Reading mutations in an antibody against a DUF4298 protein

The binder covers a mostly helical surface of a DUF4298 domain-containing protein from Oligella, where acidic side chains lie beside a stretch of aromatic and aliphatic ones. The binder is an antibody Fv, numbered sequentially along each chain.

Target: MEQQFKHIKQMEHILNQMNELMETLRTTHAQWAEVQADYDALVSYYGSAQWHADNEAYDRGELPKDLPCGVLSEDAVFNLIAEQQAVAVEFVKLGAEILSK

Starting design: VH: EVQLVESGGALVQPGRSLRLSCAASGFLVRRRRMHWVRQAPGKGLEWVSGITSDEGKTGYADSVKGRFTISRDNAKNSLYLQVNSLRAEDTALYYCVKMKRELKPGGKLASYFDYWGQGTLVTVSS VL: DIVMTQFPLSLPVTPGEPASISCRSSQSLLGFFDANLLDWYLQKPGQSPQLLIYLASNRFSGVPDRFSGSGSGTDFTLKISRVEAEDVGVYYCMQVYGDPTFGQGTRLEIK

Modelled complex:
């Protein structure tokens, strides 16, 4: 008796998992969209005259000793740009797969 | 002005070790990808090793893996290559090389060797 | 490893004439946004190598406009529209898709 309806419970569980995932994706997508102006500012800073001047100030010991300055690394912003491009491509690929079913 | 000055090359017997040094000026080695490239006499260029700005990642050509170690000293603004268990085929002029990495128009990420030192000669002879 | 193959290995040229050097990779060097991750270097006699072209077609600062790069994916070409005496040396292509690897070099000589 319960065995013949076990599939309803399994399907309900999948439905609930998908609904939770869709909510998470909507929230994360909104956050990612909202941060693009700040991301553009970061990318504009990277390799700019100001970025170079700040690196020179670091070299001279002029930065506050407790100031986090990972953004002055050539690799940190470069790798972030590459990572965002890769993630964006993977979302396009998954979207195309879903919509082509 | 960016300058790279290599030293530590010598004539040595097979199986010996050397420490190659590269003194950098005009930029900080901790903030750039740095590489070693070698050239055997009369031969082409061969990449040997690289180190990222984040200190945690190094790379090696298969021909030197396990025998060579790249490192840097940020206080001295210097790059090093420890070359162990040297073989005749390691005979080469060893260049210290700076990599430039940048974002170009159209979202294109570029990496290229923008400055090369003059090289230090390692000769391995039995 | 990505293998880079250059042709020709030796290139005698009459001054004022064009020159063309081919480079082939064992796999595509195409990155995101159609970026071709291929550089060209020149090593003049007795000198360290110097950058000519990055991203397959972008001339580095100070490189004369008689040098041009082209190609995509696996096949790349460096052209010199009119060879001058100062262009003598060995030309190398290098991929930066992975850990760098160089072609064998093309020796350009004035005949």
């Amino acid at each position: 008796m319960e065995q013949q309806f076990k599939h309803i419970k399994q399907m309900e569980h999948i439905l609930n998992q998908m609904n939770e995932l869709m909510e998470t994706l909507r929230t994360t997508h909104a956050q990612w969209a909202e941060v693009q102006a700040d991301y553009d500012a970061l990318v504009s800073y990277y390799g700019s005259a100001q970025w170079h001047a700040d690196n020179e100030a670091y070299d001279r010991g002029e930065l506050p000793k407790d100031l986090p300055c990972g953004v002055l690394s050539e690799d940190a912003v470069f790798n972030l740009i590459a990572e965002q491009q890769a993630v964006a491509v993977e979302f396009v690929k998954l979207g195309a797969e879903i919509l082509s079913k | 002005e960016v300058q790279l000055v290599e030293s530590g090359g010598a004539l040595v017997q097979p199986g010996r070790s050397l420490r190659l040094s590269c003194a950098a000026s005009g930029f900080l080695v901790r903030r750039r990808r740095m590489h070693w490239v070698r050239q055997a006499p009369g031969k082409g260029l061969e990449w040997v090793s690289g180190i990222t700005s984040d200190e945690g990642k190094t790379g090696y050509a298969d021909s030197v893996k396990g025998r060579f170690t790249i490192s840097r000293d940020n206080a001295k603004n210097s790059l090093y290559l420890q070359v162990n268990s040297l073989r005749a085929e390691d005979t080469a002029l060893y260049y210290c090389v700076k990599m430039k990495r940048e974002l170009k128009p159209g979202g294109k990420l570029a990496s290229y060797f923008d400055y090369w030192g003059q090289g230090t000669l390692v000769t391995v002879s039995s | 490893d990505i293998v880079m193959t250059q042709f020709p290995l030796s290139l005698p040229v009459t001054p004022g004439e064009p020159a063309s050097i081919s480079c082939r990779s064992s796999q595509s060097l195409l990155g995101f946004f159609d970026a071709n991750l291929l550089d060209w270097y020149l090593q003049k006699p007795g000198q360290s190598p110097q950058l000519l072209i990055y991203l397959a077609s972008n001339r580095f600062s100070g490189v004369p406009d008689r040098f041009s790069g082209s190609g995509s994916g696996t096949d790349f070409t460096l052209k010199i529209s009119r060879v001058e005496a100062e262009d003598v040396g060995v030309y190398y292509c290098m991929q930066v898709y992975g850990d760098p690897t160089f072609g064998q070099g093309t020796r350009l000589e004035i005949k």

All structures and binding changes here come from a model's predictions, not from measurement. Each mutant is made from and compared with the parent, the best design so far. Binder residues are marked heavy-chain or light-chain, and the residues they contact belong to the target.

Problem 1. Heavy-chain S53, in CDR-H2, hydrogen-bonds to S73 and D75. What does S53N do? Solution. Predicted binding is about the same, and the parent stays. Asparagine keeps a hydrogen bond to S73 and rests against D75, which may offset the lost bonds to that residue.

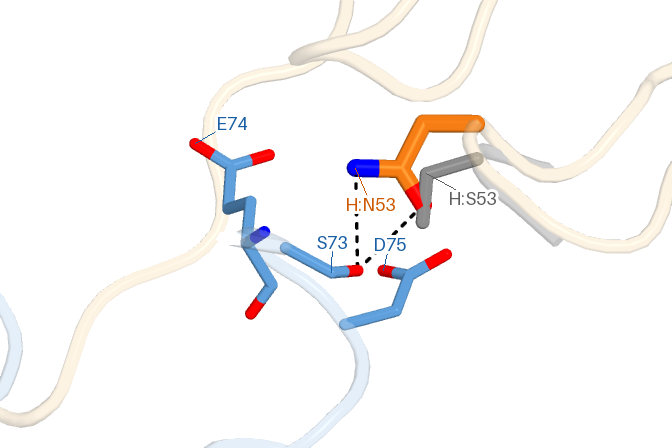
Heavy-chain S53N near target S73, E74 and D75, with the old side chain gray, the new one orange and target residues blue. Throughout, dashed lines are the polar contacts of just the one model drawn; only those that persist from model to model count as bonds in the text.

Problem 2. Heavy-chain L109, in CDR-H3, lies against F78, I81 and A82, while S53 bonds to S73 and D75. How does heavy-chain S53N+L109E fare? Solution. It is predicted to bind much worse, with no reliable placement on the target. Since S53N alone is tolerated, the likely cause is glutamate's charge on a hydrophobic patch.

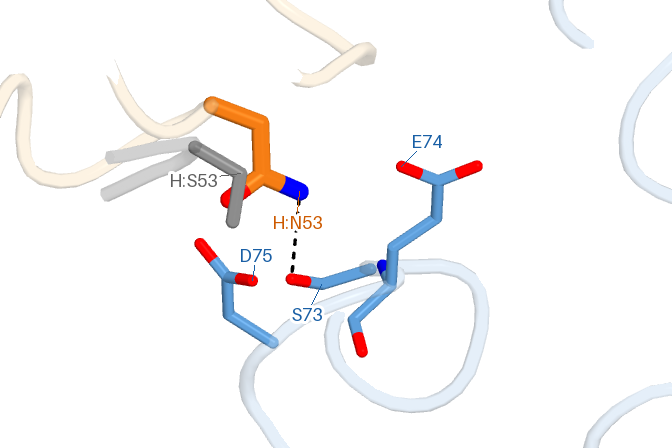
Heavy-chain S53N with target S73, E74 and D75.

Problem 3. What if those same residues, one at the polar site and one at the hydrophobic patch, become isoleucine in heavy-chain S53I+L109I? Solution. Predicted binding is much weaker, and the model cannot settle on a complex. Lost hydrogen bonding or altered packing could be responsible; this pair cannot separate them.

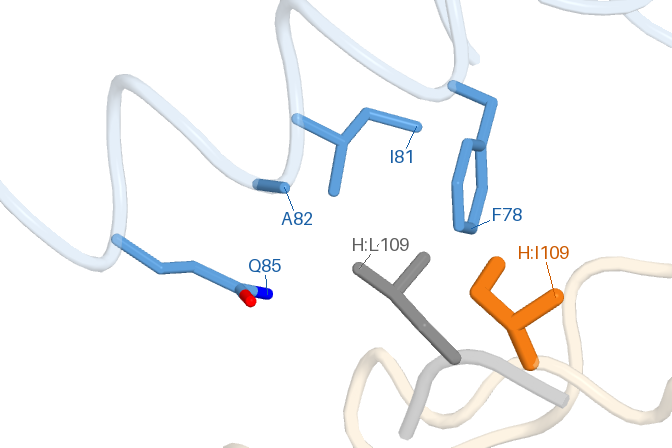
Heavy-chain L109I with target F78, I81, A82 and Q85.

Problem 4. Heavy-chain R101, in CDR-H3, forms a salt bridge with D75 and leans on E74 and F78. What follows from R101Y? Solution. The mutant is a poorer predicted binder, with an uncertain pose. Tyrosine could plausibly meet F78, but it offers the acidic residues no positive charge.

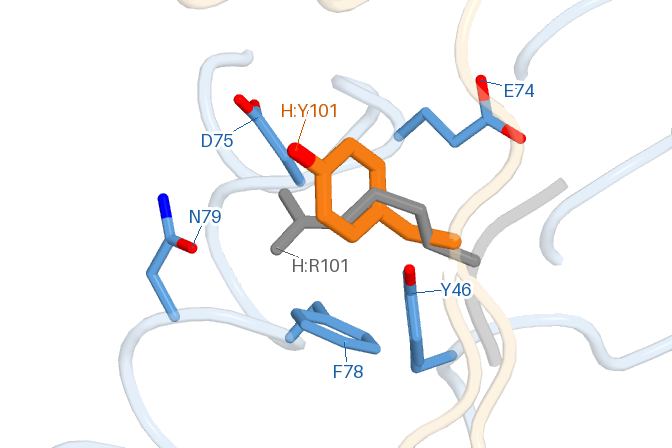
Heavy-chain R101Y with target Y46, E74, D75, F78 and N79.

Problem 5. What happens when heavy-chain S53Y puts a ring in place of the serine bonded to S73 and D75? Solution. Predicted binding holds level, so the parent remains. Tyrosine lies across S73, D75 and A76, and heavy-chain L103 gains contact with Y46. Packing apparently can stand in for the hydrogen bonds.

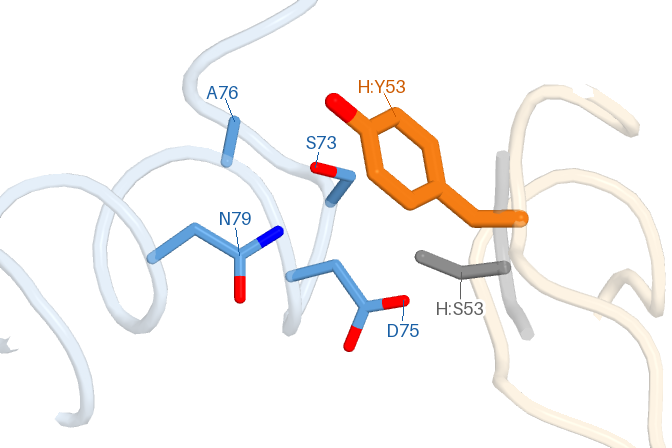
Heavy-chain S53Y with target S73, D75, A76 and N79.

Problem 6. Heavy-chain R101G removes the side chain that meets E74, D75 and F78. What is the effect? Solution. Predicted binding is weaker, and no dependable pose emerges. Both a large and a minimal neutral replacement fall short, suggesting that arginine's charge and reach matter.

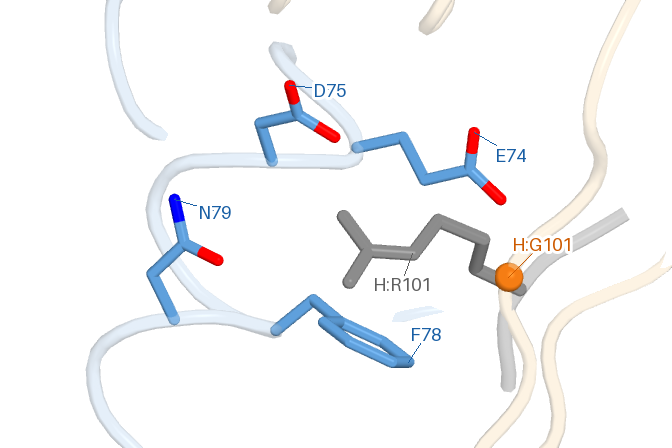
Heavy-chain R101G with target E74, D75, F78 and N79.

Problem 7. How does heavy-chain L109Y change things at the patch formed by F78, I81 and A82? Solution. This mutant is a much poorer predicted binder and cannot be placed with confidence. The rigid ring and its hydroxyl may fit badly where leucine sits.

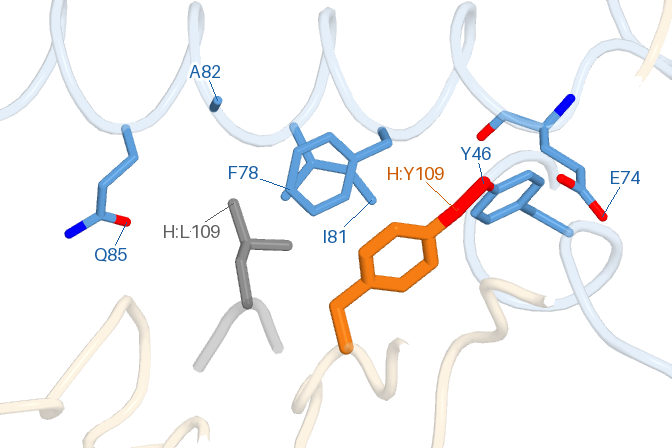
Heavy-chain L109Y with target Y46, E74, F78, I81, A82 and Q85.

Problem 8. Heavy-chain S111, in CDR-H3, only grazes F78. What does S111Y bring? Solution. It is predicted to bind worse, leaving the pose unresolved. So slight an original contact explains little, though tyrosine might crowd the loop.

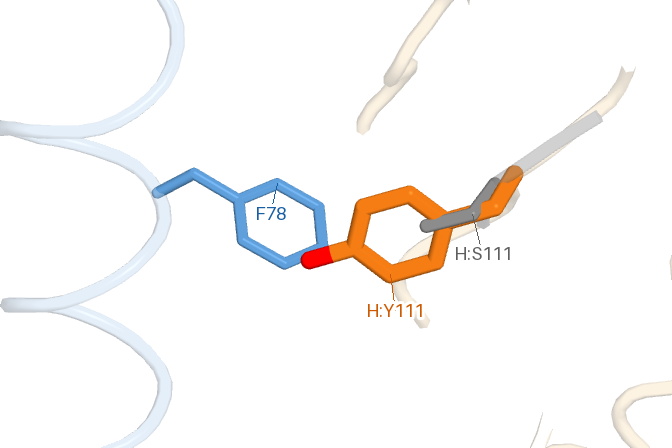
Heavy-chain S111Y, overlaid on the parent's pose, with target F78.

Problem 9. What does heavy-chain L109I do alone, replacing the leucine against F78, I81 and A82? Solution. Predicted binding is much weaker, again without a trustworthy complex. This mutation suffices for a loss like that in the third mutant. Isoleucine is as hydrophobic as leucine but branches nearer the backbone, so shape probably matters.

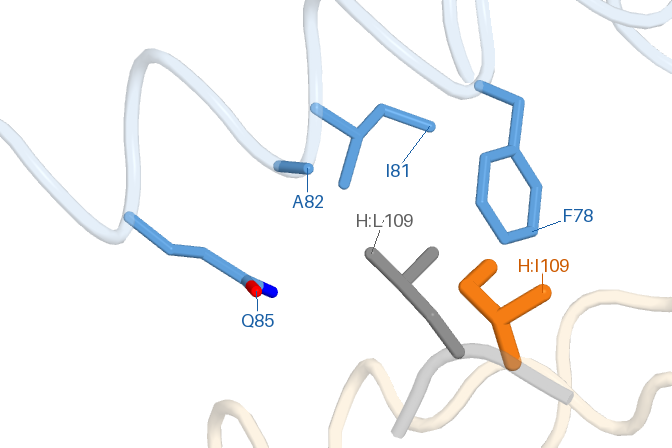
Heavy-chain L109I, overlaid on the parent's pose, with target F78, I81, A82 and Q85.

Problem 10. Light-chain F32, in CDR-L1, covers Q85, A86 and V89, and heavy-chain S53 bonds to S73 and D75. How does heavy-chain S53W + light-chain F32M compare? Solution. It is an equally good predicted binder, and the parent is kept. Tryptophan spreads over G70, S73 and D75, while methionine retains Q85 and A86 but loses V89. Both sites seem accommodating, although opposing effects could cancel.

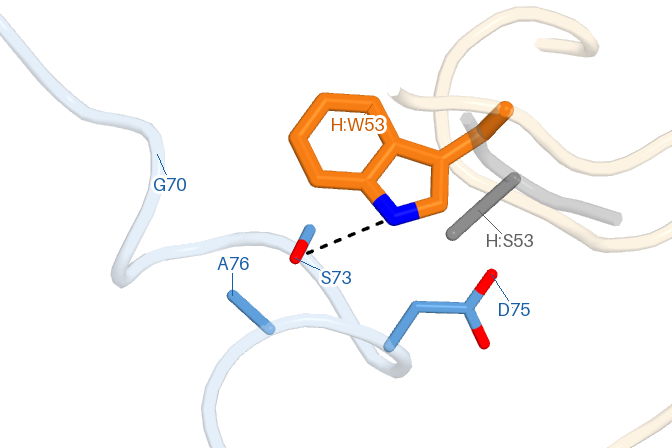
Heavy-chain S53W with target G70, S73, D75 and A76.

Problem 11. Heavy-chain R33, in CDR-H1, makes a salt bridge with D75, and L109 contacts F78, I81 and A82. What comes of heavy-chain R33I+L109T? Solution. The pair is predicted to bind much worse and has no well-defined pose. Threonine branches like isoleucine, making L109T a reasonable suspect, but the lost salt bridge may contribute.

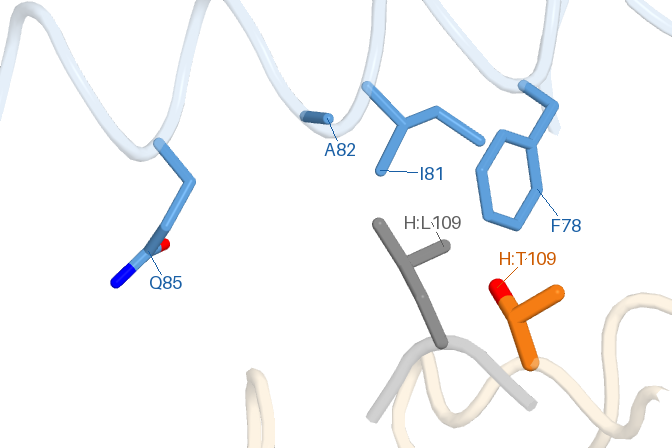
Heavy-chain L109T with target F78, I81, A82 and Q85.

Problem 12. Heavy-chain D54, in CDR-H2, just brushes D75. What does D54E do? Solution. Predicted binding is stronger, and this mutant becomes the parent. Glutamate now rests on S73. Its extra methylene may add contact while moving the negative charge away from D75.

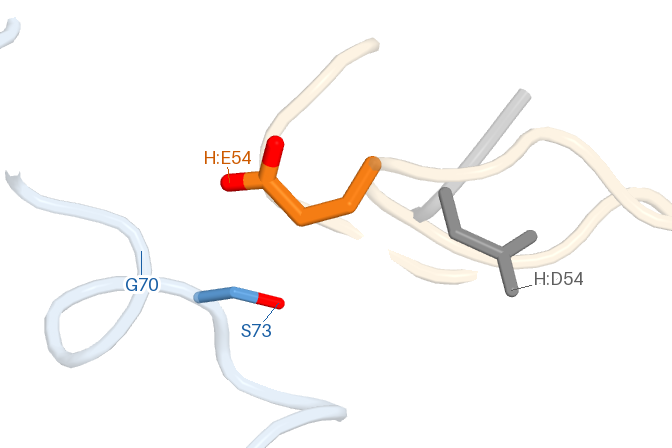
Heavy-chain D54E with target G70 and S73.

Problem 13. In this parent, heavy-chain R33 pairs with D75, and G107 in CDR-H3 has no consistent target contact. How does heavy-chain R33N+G107L fare? Solution. It is a better predicted binder, and both mutations are carried forward. Asparagine hydrogen-bonds to E74 and D75, while leucine lightly touches V43. Heavy-chain R31 gains a salt bridge with D59 and light-chain F32 reaches A82, but heavy-chain R32 loses its bridge to E74 and heavy-chain S53 its bond to S73. The interface seems to resettle, and neither mutation can be credited alone.

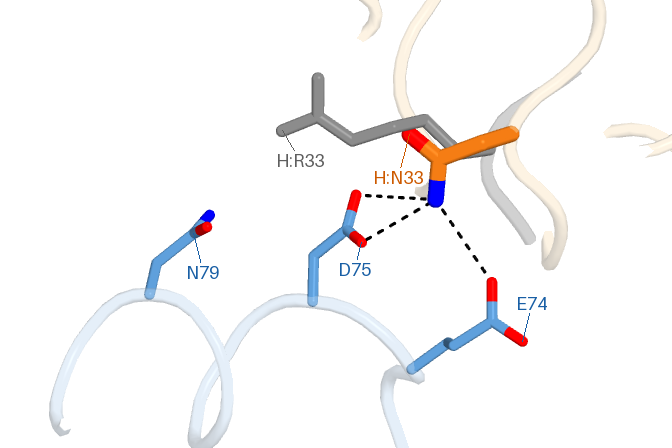
Heavy-chain R33N with target E74, D75 and N79.

Problem 14. Light-chain G31, in CDR-L1, makes no lasting contact with the target. What is the result of G31Y? Solution. The mutant is predicted to bind better and takes over as parent. Tyrosine only skims A82, too little to explain the gain. Replacing flexible glycine may steady the loop.

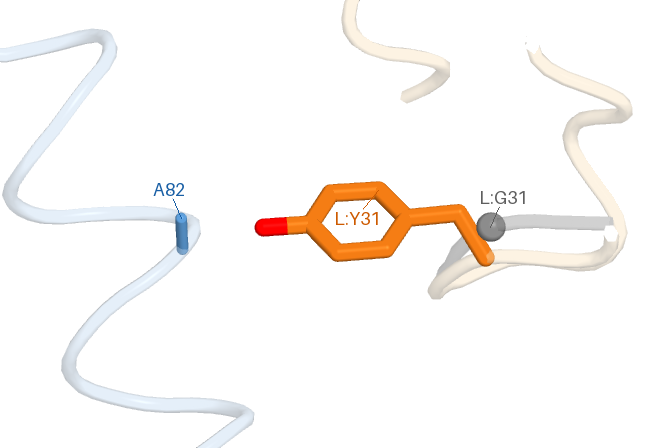
Light-chain G31Y with target A82.

Problem 15. Light-chain Y31 skims A82, and its neighbor F32 covers A82, Q85 and A86. What does light-chain Y31N+F32Y do? Solution. Predicted binding is much weaker, so the parent stands. Asparagine makes no stable contact, and the new tyrosine meets V89 instead of phenylalanine's three partners. Losing that packing probably hurts, but either mutation could cause the shift.

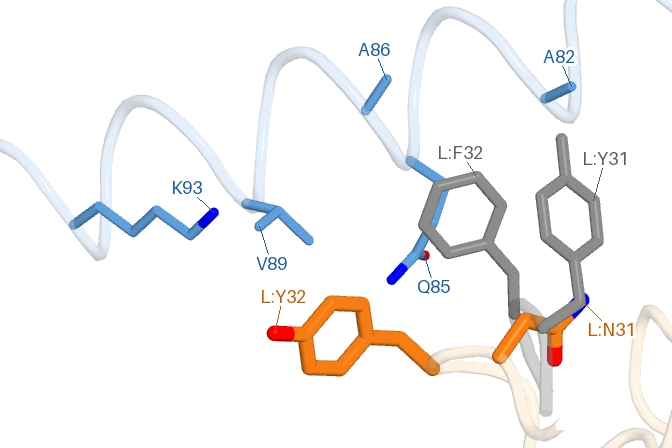
Light-chain Y31N+F32Y with target A82, Q85, A86, V89 and K93.

Problem 16. Heavy-chain R32 now scarcely reaches E74, while N33 bonds to E74 and D75. How does heavy-chain R32K+N33R compare? Solution. Predicted binding is essentially unchanged, and the parent is retained. Lysine forms a salt bridge with E74 and arginine another with D75. These may merely replace asparagine's hydrogen bonds, since burying charges carries a cost of its own.

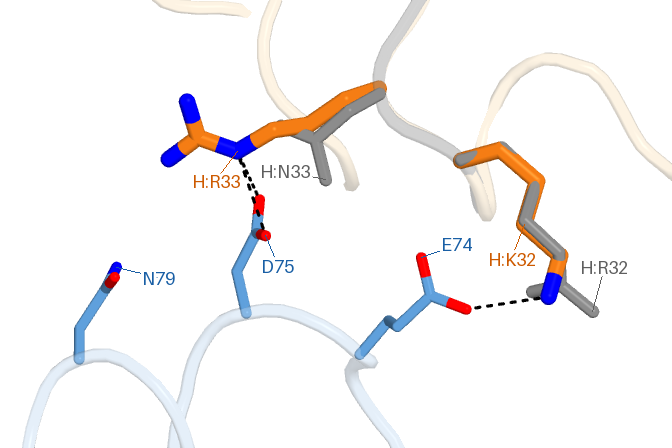
Heavy-chain R32K+N33R with target E74, D75 and N79.

The best design overall is the fourteenth mutant, carrying heavy-chain R33N+D54E+G107L and light-chain G31Y. It is predicted to bind much better than the starting design, with moderate confidence in the modelled interface.

Final design: VH: EVQLVESGGALVQPGRSLRLSCAASGFLVRRRNMHWVRQAPGKGLEWVSGITSEEGKTGYADSVKGRFTISRDNAKNSLYLQVNSLRAEDTALYYCVKMKRELKPGLKLASYFDYWGQGTLVTVSS VL: DIVMTQFPLSLPVTPGEPASISCRSSQSLLYFFDANLLDWYLQKPGQSPQLLIYLASNRFSGVPDRFSGSGSGTDFTLKISRVEAEDVGVYYCMQVYGDPTFGQGTRLEIK

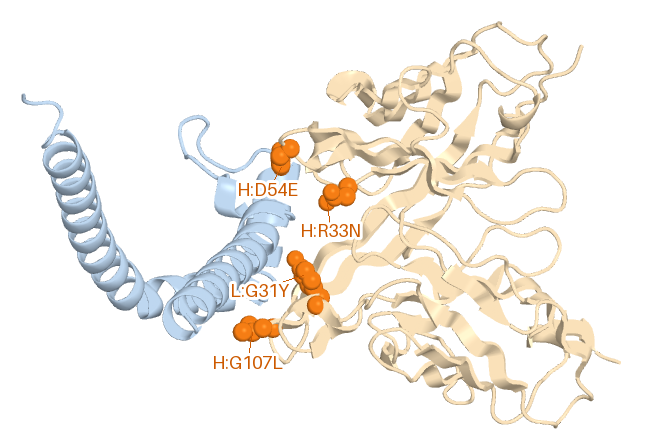
The final complex, with the target pale blue, the binder pale orange and side chains that differ from the start as orange spheres.

Against this target, the predictions favor two anchors in CDR-H3: heavy-chain R101, reaching D75 while lying against E74 and F78, and heavy-chain L109 on F78, I81 and A82. They argue against tyrosine or glycine at the first, and against even isoleucine at the second. Tyrosine at nearby heavy-chain 111 is also disfavored.

Around the acidic patch, the predictions accept asparagine or arginine as a hydrogen-bond donor at heavy-chain 33, prefer glutamate to aspartate at heavy-chain 54, and allow small polar or aromatic residues at heavy-chain 53. Heavy-chain R31 links to N55, Y58 and D59 in the final model, though it is never varied, and leucine at heavy-chain 107 is supported only as part of a pair. Along the helix bearing A82, Q85 and A86, the predictions favor tyrosine over glycine at light-chain 31 and a nonpolar side chain at light-chain 32, and advise against combining asparagine and tyrosine at those respective positions.